# Designing a minibinder for the CRE-CDH-12 protein from Burkholderiales

Target sequence: MLESEIWESGSHRSVDRLLPDGRRLAFCEVYSGALDSLEQANAVQHLIAAAPDLLGALRIVVTDTAGEARAQALRAIAKATGARP

Starting binder: MSEKEYEAYVASVESGIEDLEELVAEAKEELEDNPEDVEEAKLQFNMKLAAVEDDYRQILKYDPDFDVESQLEAAEEKYETVFKKAEEKLAEQQ

Nothing here has been measured: all structures and effects on binding are computer predictions.

## Contacts around the target's His12 and Tyr31

Q: The binder's Ala51 rests against the target's Glu29 and Tyr31. Imagine aspartate in its place. How would affinity compare with the baseline, meaning the best design so far?

A: Predicted affinity is far lower, and no reliable bound arrangement emerges. Aspartate probably crowds a snug site while putting negative charge beside Glu29.

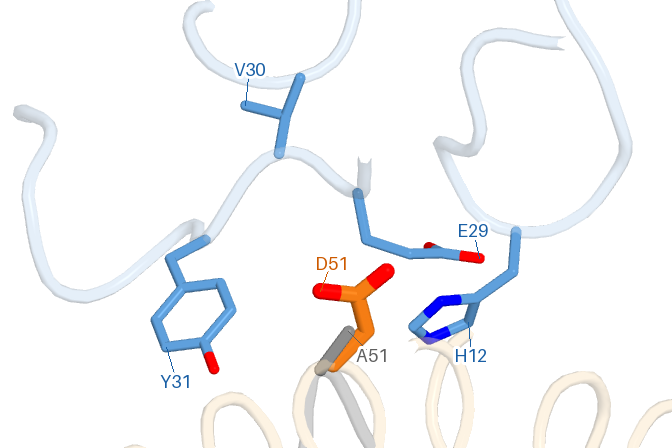
Aspartate in place of Ala51 (old side chain gray, new orange, target blue), overlaid on the baseline pose near the target's Glu29 and Tyr31. Dashes in these pictures mark polar contacts in a single prediction; some don't hold up in repeat predictions, and the text doesn't count them.

Q: A variant has leucine in place of Glu5, valine in place of Ala8, serine in place of Val52 and tyrosine in place of Asp55. Glu5 and Ala8 graze the target's Leu38, Val52 leans on its His12, and Asp55 hydrogen-bonds to His12 and Ser32 and forms a salt bridge with Arg13. Is binding diminished?

A: Yes, greatly, in the prediction, which finds no convincing placement. Losing Asp55's charge is a plausible cause, though the changes cannot be separated.

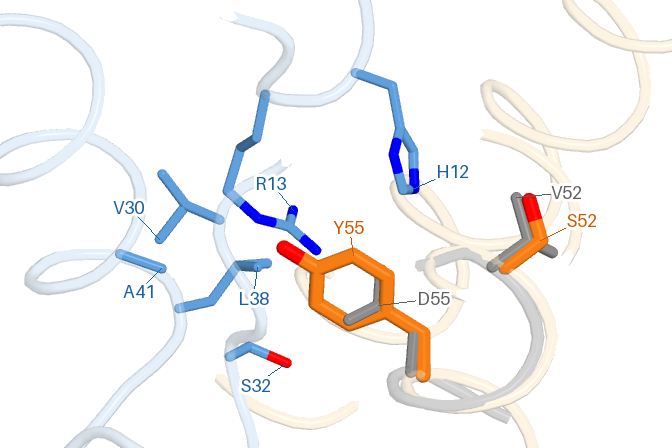
Tyrosine in place of Asp55 and serine in place of Val52, overlaid on the baseline pose near the target's His12, Arg13 and Ser32.

Q: Say we put proline in place of Glu5, histidine in place of Tyr9, alanine in place of Ser12 and glutamate in place of Gln44. Glu5 makes only light contact, but Tyr9 engages the target's Ser32 and Leu38, Ser12 hydrogen-bonds to His12 and Arg13, and Gln44 meets Leu25 and Ala26. Gain, loss or no real change?

A: A large predicted loss, with the docking left uncertain. Disturbing hydrogen-bonding groups on two binder helices at once may be too much.

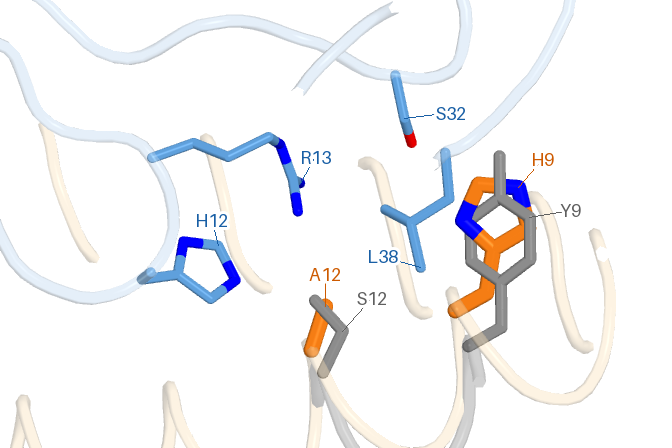
Histidine in place of Tyr9 and alanine in place of Ser12, overlaid on the baseline pose near the target's His12, Arg13, Ser32 and Leu38.

## The target's Tyr31 to Gly33

Q: The binder's Asp54 lies against the target's Tyr31 and hydrogen-bonds to the backbone of Ser32 and Gly33. With serine in place of Asp54, does the variant bind less or more avidly?

A: Far less avidly, by prediction, and without a dependable pose. Those target residues belong to a helix that begins at Ser32, where exposed backbone NH groups welcome a carboxylate. A short, neutral serine is probably a poor substitute.

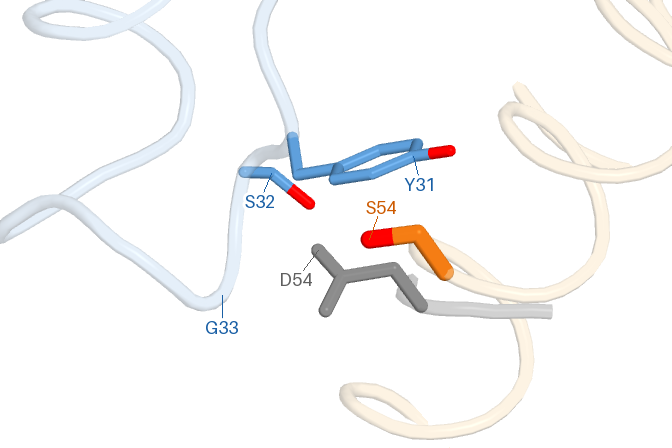
Serine in place of Asp54, with the target's Tyr31, Ser32 and Gly33.

Q: The binder's Ala50 only brushes the target's Tyr31. Does proline in place of Ala50 improve binding?

A: Yes, predicted binding goes up, and this variant becomes the baseline. Pro50 makes the same faint contact, so the contacts do not explain the gain, which is surprising for a residue that usually disrupts helices.

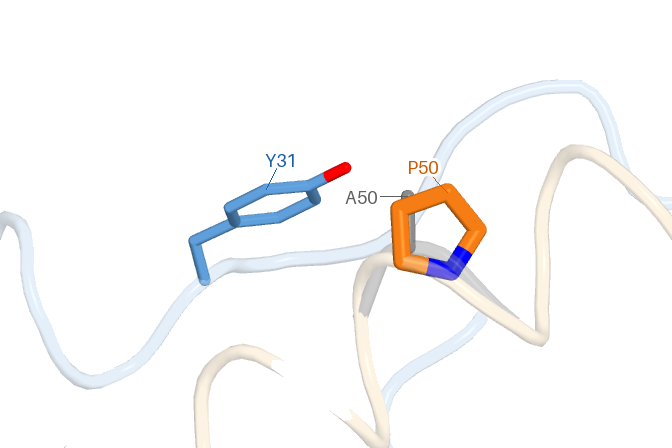
Proline in place of Ala50, beside the target's Tyr31.

Q: Imagine threonine in place of Asp54, the binder's link to the target's Ser32 and Gly33 backbone. How would affinity compare?

A: Computed affinity is much lower. Thr54 only skims Tyr31, Ser32 and Gly33, and the binder's Tyr9 also loses its hydrogen bond to Ser32. A hydroxyl apparently cannot do the carboxylate's job.

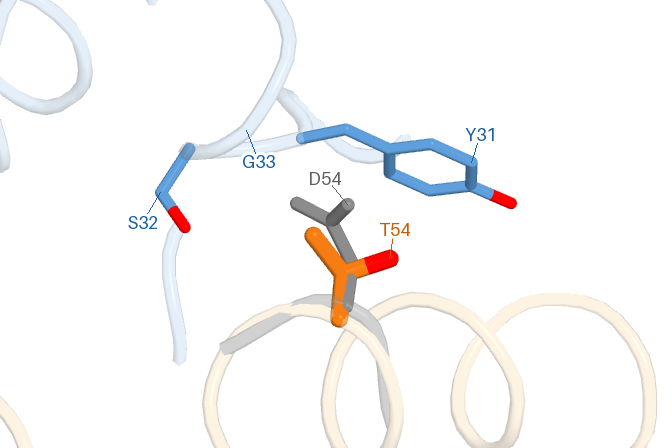
Threonine in place of Asp54, with the target's Tyr31, Ser32 and Gly33.

Q: Asp54 also packs against the target's Tyr31 ring. Is binding diminished with the hydrophobic valine in place of Asp54?

A: Yes, predicted binding falls sharply, and no credible complex forms. Valine's side chain cannot hydrogen-bond. Together with serine and threonine, it suggests that the backbone bonds are aspartate's main contribution.

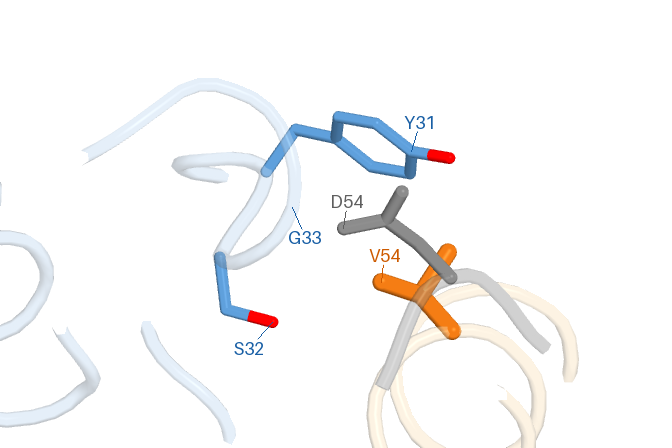
Valine in place of Asp54, with the target's Tyr31, Ser32 and Gly33.

## The binder's second helix and its neighbors

Q: Say we put isoleucine in place of Met47, glutamine in place of Lys48, lysine in place of Ala51 and glutamine in place of Val52. Met47 covers the target's Ala26 through Glu29, and Lys48 pairs with Glu29 and hydrogen-bonds to the Ser11 backbone. Ala51 meets Glu29 and Tyr31, and Val52 meets His12. Gain, loss or no real change?

A: A heavy predicted loss, with no trustworthy binding mode. Removing Lys48's salt bridge and crowding position 51 are both possible causes.

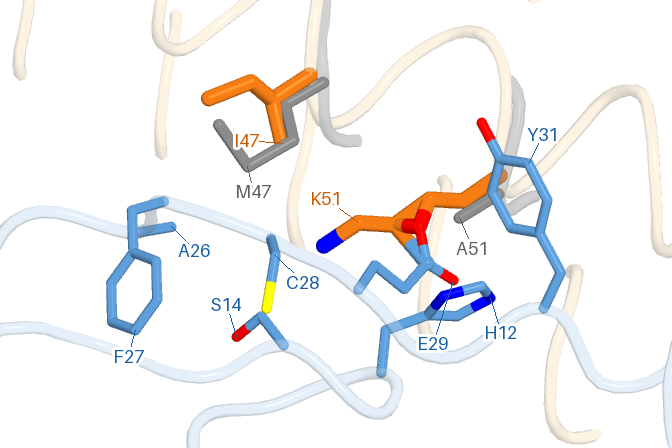
Lysine in place of Ala51 and isoleucine in place of Met47, with the target's Ala26 through Glu29 and Tyr31.

Q: Consider histidine in place of Lys48, serine in place of Val52, tyrosine in place of Asp54 and asparagine in place of Asp55. The original residues contact the target's Glu29, His12, Ser32 and Arg13, respectively, among others. Does this variant bind less or more avidly?

A: It is expected to bind far less avidly, and its position on the target is unresolved. Giving up the charges facing Glu29 and Arg13 probably adds to the cost of replacing Asp54.

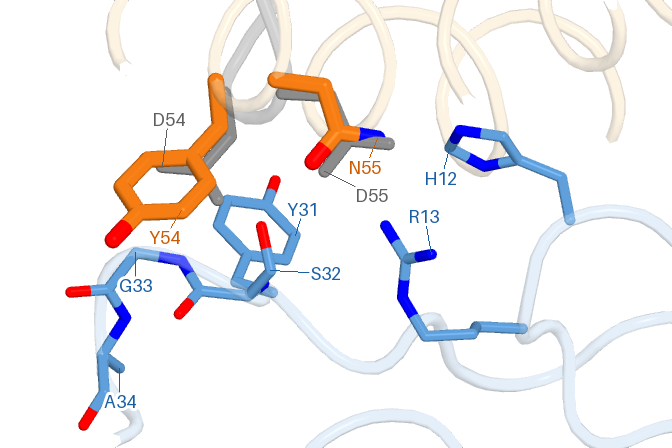
Tyrosine in place of Asp54 and asparagine in place of Asp55, overlaid on the baseline pose near the target's Arg13, Tyr31 and Ser32.

Q: Take aspartate in place of Tyr9, glutamine in place of Glu40, serine in place of Pro50 and tyrosine in place of Asp54. Tyr9 and Asp54 hydrogen-bond to the target's Ser32, Glu40 forms a salt bridge with Arg23, and Pro50 grazes Tyr31. Does binding improve?

A: No, modelled binding is far worse, with no convincing pose. Replacing Asp54 could be enough, judging by the single changes there, but the other changes may contribute.

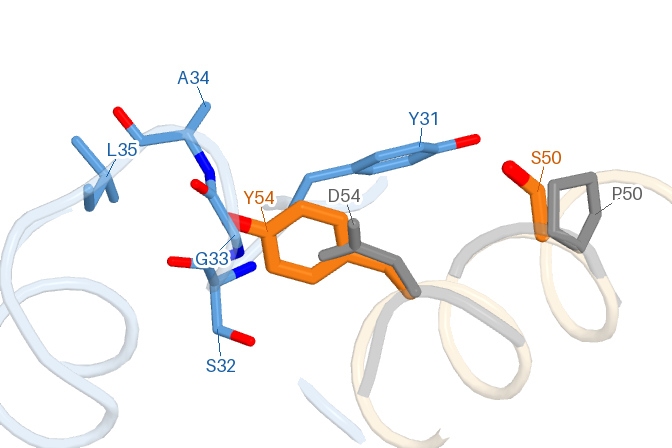
Tyrosine in place of Asp54 and serine in place of Pro50, overlaid on the baseline pose near the target's Tyr31, Ser32 and Gly33.

## Along the target's strands

Q: The binder's Met47 lies across the target's Ala26, Phe27, Cys28 and Glu29. Imagine leucine in its place. How would affinity compare?

A: Predicted affinity is higher, and Leu47 joins the baseline. It touches the same residues, so the contacts alone do not explain the improvement. Leucine suits helices and is less flexible than methionine, so it may cost less to hold in position.

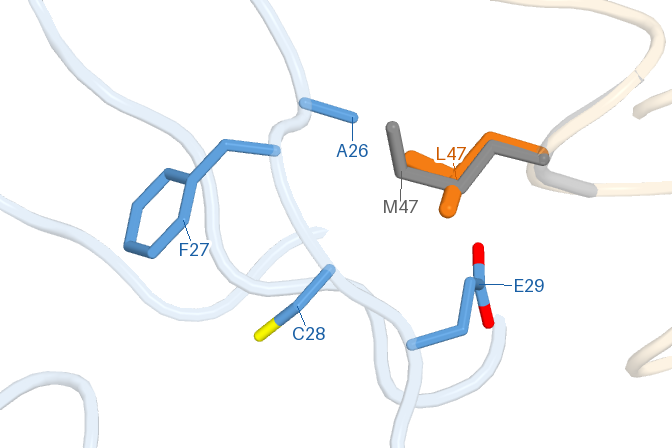
Leucine in place of Met47, against the target's Ala26 through Glu29.

Q: A variant has isoleucine in place of Val13, leucine in place of Ser15, threonine in place of Glu40 and alanine in place of Pro50. Val13 has no lasting target contact, Ser15 and Pro50 brush the target's Ser11 and Tyr31, respectively, and Glu40 engages Arg23 and Leu25. Is binding diminished?

A: No, predicted binding is enhanced, and all four changes enter the baseline. Leu15 now packs against the target's His12, which also gains a backbone hydrogen bond with the binder's Ser12. Ile13 still makes no steady contact, Ala50 grazes Tyr31, and Thr40 gives up the salt bridge and barely reaches Leu25. A closer fit around His12 may explain the gain, though no change can be credited alone.

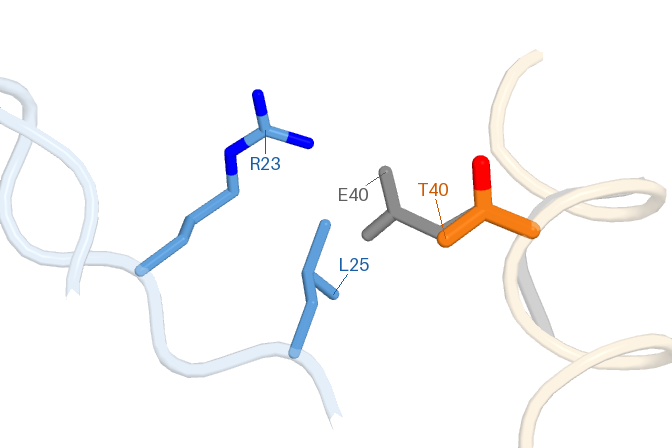
Threonine in place of Glu40, with the target's Arg23 and Leu25.

## Across the face from the target's Ser11 to Gly33

Q: Say we put aspartate in place of Ser12, alanine in place of Asp19, leucine in place of Ala50 and glutamate in place of Asp54. Ser12 hydrogen-bonds to the target's His12 and Arg13, Asp19 to Ser11, and Asp54 to the Ser32 and Gly33 backbone, while Ala50 skims Tyr31. Gain, loss or no real change?

A: A large computed loss, despite new contacts. Asp12 forms a salt bridge with Arg13, and Leu50 packs against Tyr31. However, Ala19 cannot bond to Ser11, the backbone bond between position 12 and His12 disappears, and Glu54 keeps the bond to Gly33 but not Ser32. The lost hydrogen bonds may outweigh the additions.

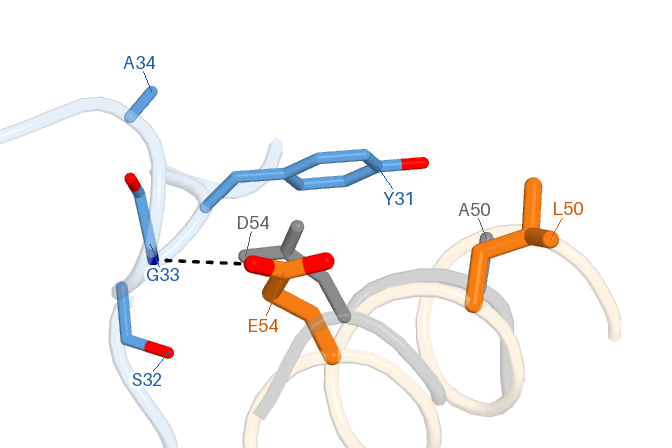
Glutamate in place of Asp54 and leucine in place of Ala50, with the target's Tyr31, Ser32 and Gly33.

Q: The binder's Leu47 spans the target's Ala26 through Glu29. With isoleucine in place of Leu47, does the variant bind less or more avidly?

A: About equally avidly in the prediction, so Leu47 stays. Ile47 packs only against Phe27 and Cys28, while the binder's Ala50 settles against Tyr31, perhaps compensating. The site seems to accept either hydrophobic shape.

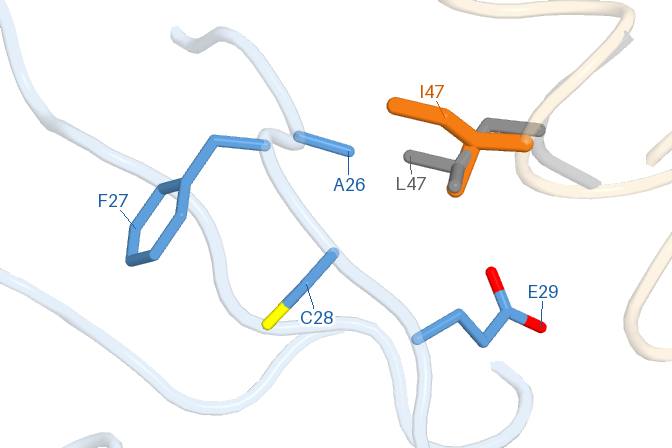
Isoleucine in place of Leu47, with the target's Ala26 through Glu29.

Q: Take isoleucine in place of Tyr9, serine in place of Gly16, proline in place of Lys48 and methionine in place of Gln58. Tyr9 meets the target's Ser32 and Leu38, Gly16 grazes His12, Lys48 engages Ser11, His12 and Glu29, and Gln58 rests on Gly33. Does binding improve?

A: No, predicted binding is much worse, with no reliable docking. Losing Tyr9's hydroxyl and Lys48's charge may both matter, and proline could distort the helix here.

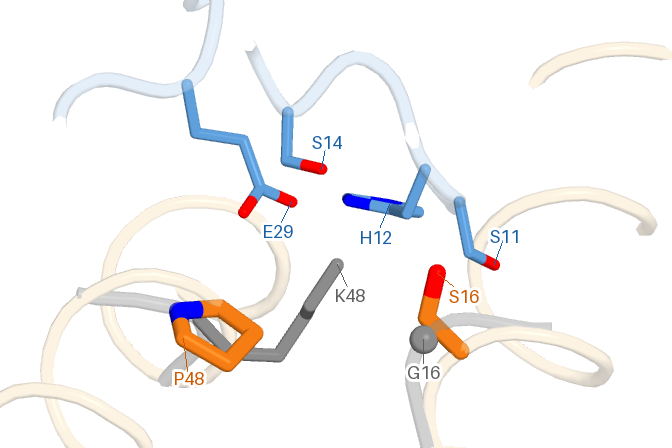
Proline in place of Lys48 and serine in place of Gly16, overlaid on the baseline pose near the target's Ser11, His12 and Glu29.

Q: The binder's Asp19 hydrogen-bonds to the target's Ser11. Imagine threonine in its place. How would affinity compare?

A: Expected affinity is far lower. Thr19 keeps a hydrogen bond to Ser11 and packs against it, while the binder's Val52 gains packing with His12 and Ala51 loses it with Tyr31. These shifts do not readily explain so large a drop, though aspartate's charge may matter.

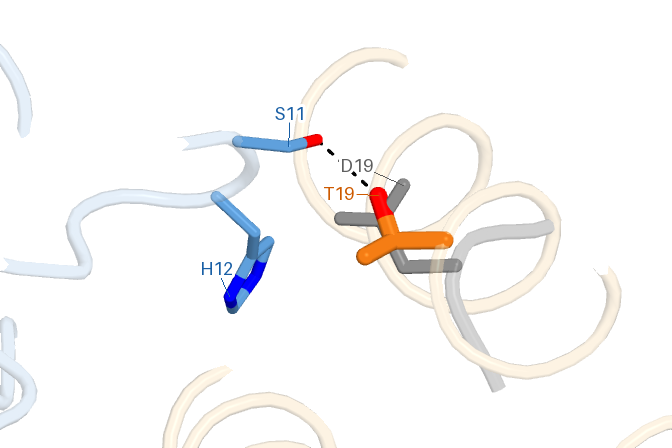
Threonine in place of Asp19, with the target's Ser11 and His12.

## The whole interface

The best design carries Ile13, Leu15, Thr40 and Leu47, with position 50 back at its original alanine. Its modelled interface is confident, and it is predicted to bind far better than the starting binder.

Final binder: MSEKEYEAYVASIELGIEDLEELVAEAKEELEDNPEDVETAKLQFNLKLAAVEDDYRQILKYDPDFDVESQLEAAEEKYETVFKKAEEKLAEQQ

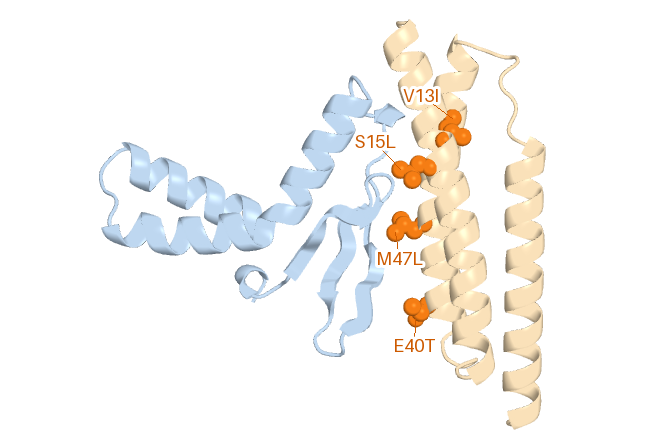
The final complex, with the target pale blue, the binder pale orange and side chains that differ from the start as orange spheres.

The predictions favor aspartate at binder position 54, facing the target's Ser32 and Gly33 backbone, and at 19, facing Ser11. They also favor a small Ala51 beside the target's Glu29 and Tyr31, and leucine or isoleucine at 47 over Phe27 and Cys28. Single changes support each of these preferences.

Other evidence comes only from combined changes. It favors keeping the binder's Lys48 and Asp55 opposite the target's Glu29 and Arg13, along with the hydrogen bonds of the binder's Tyr9, Ser12 and Gln44. Hydrophobic Leu15 appears to suit the target's His12, and the salt bridge to Arg23 seems dispensable.

The predictions argue against neutral replacements for Asp54, threonine at 19, negative charge at 51, and replacing several of the central polar contacts at once.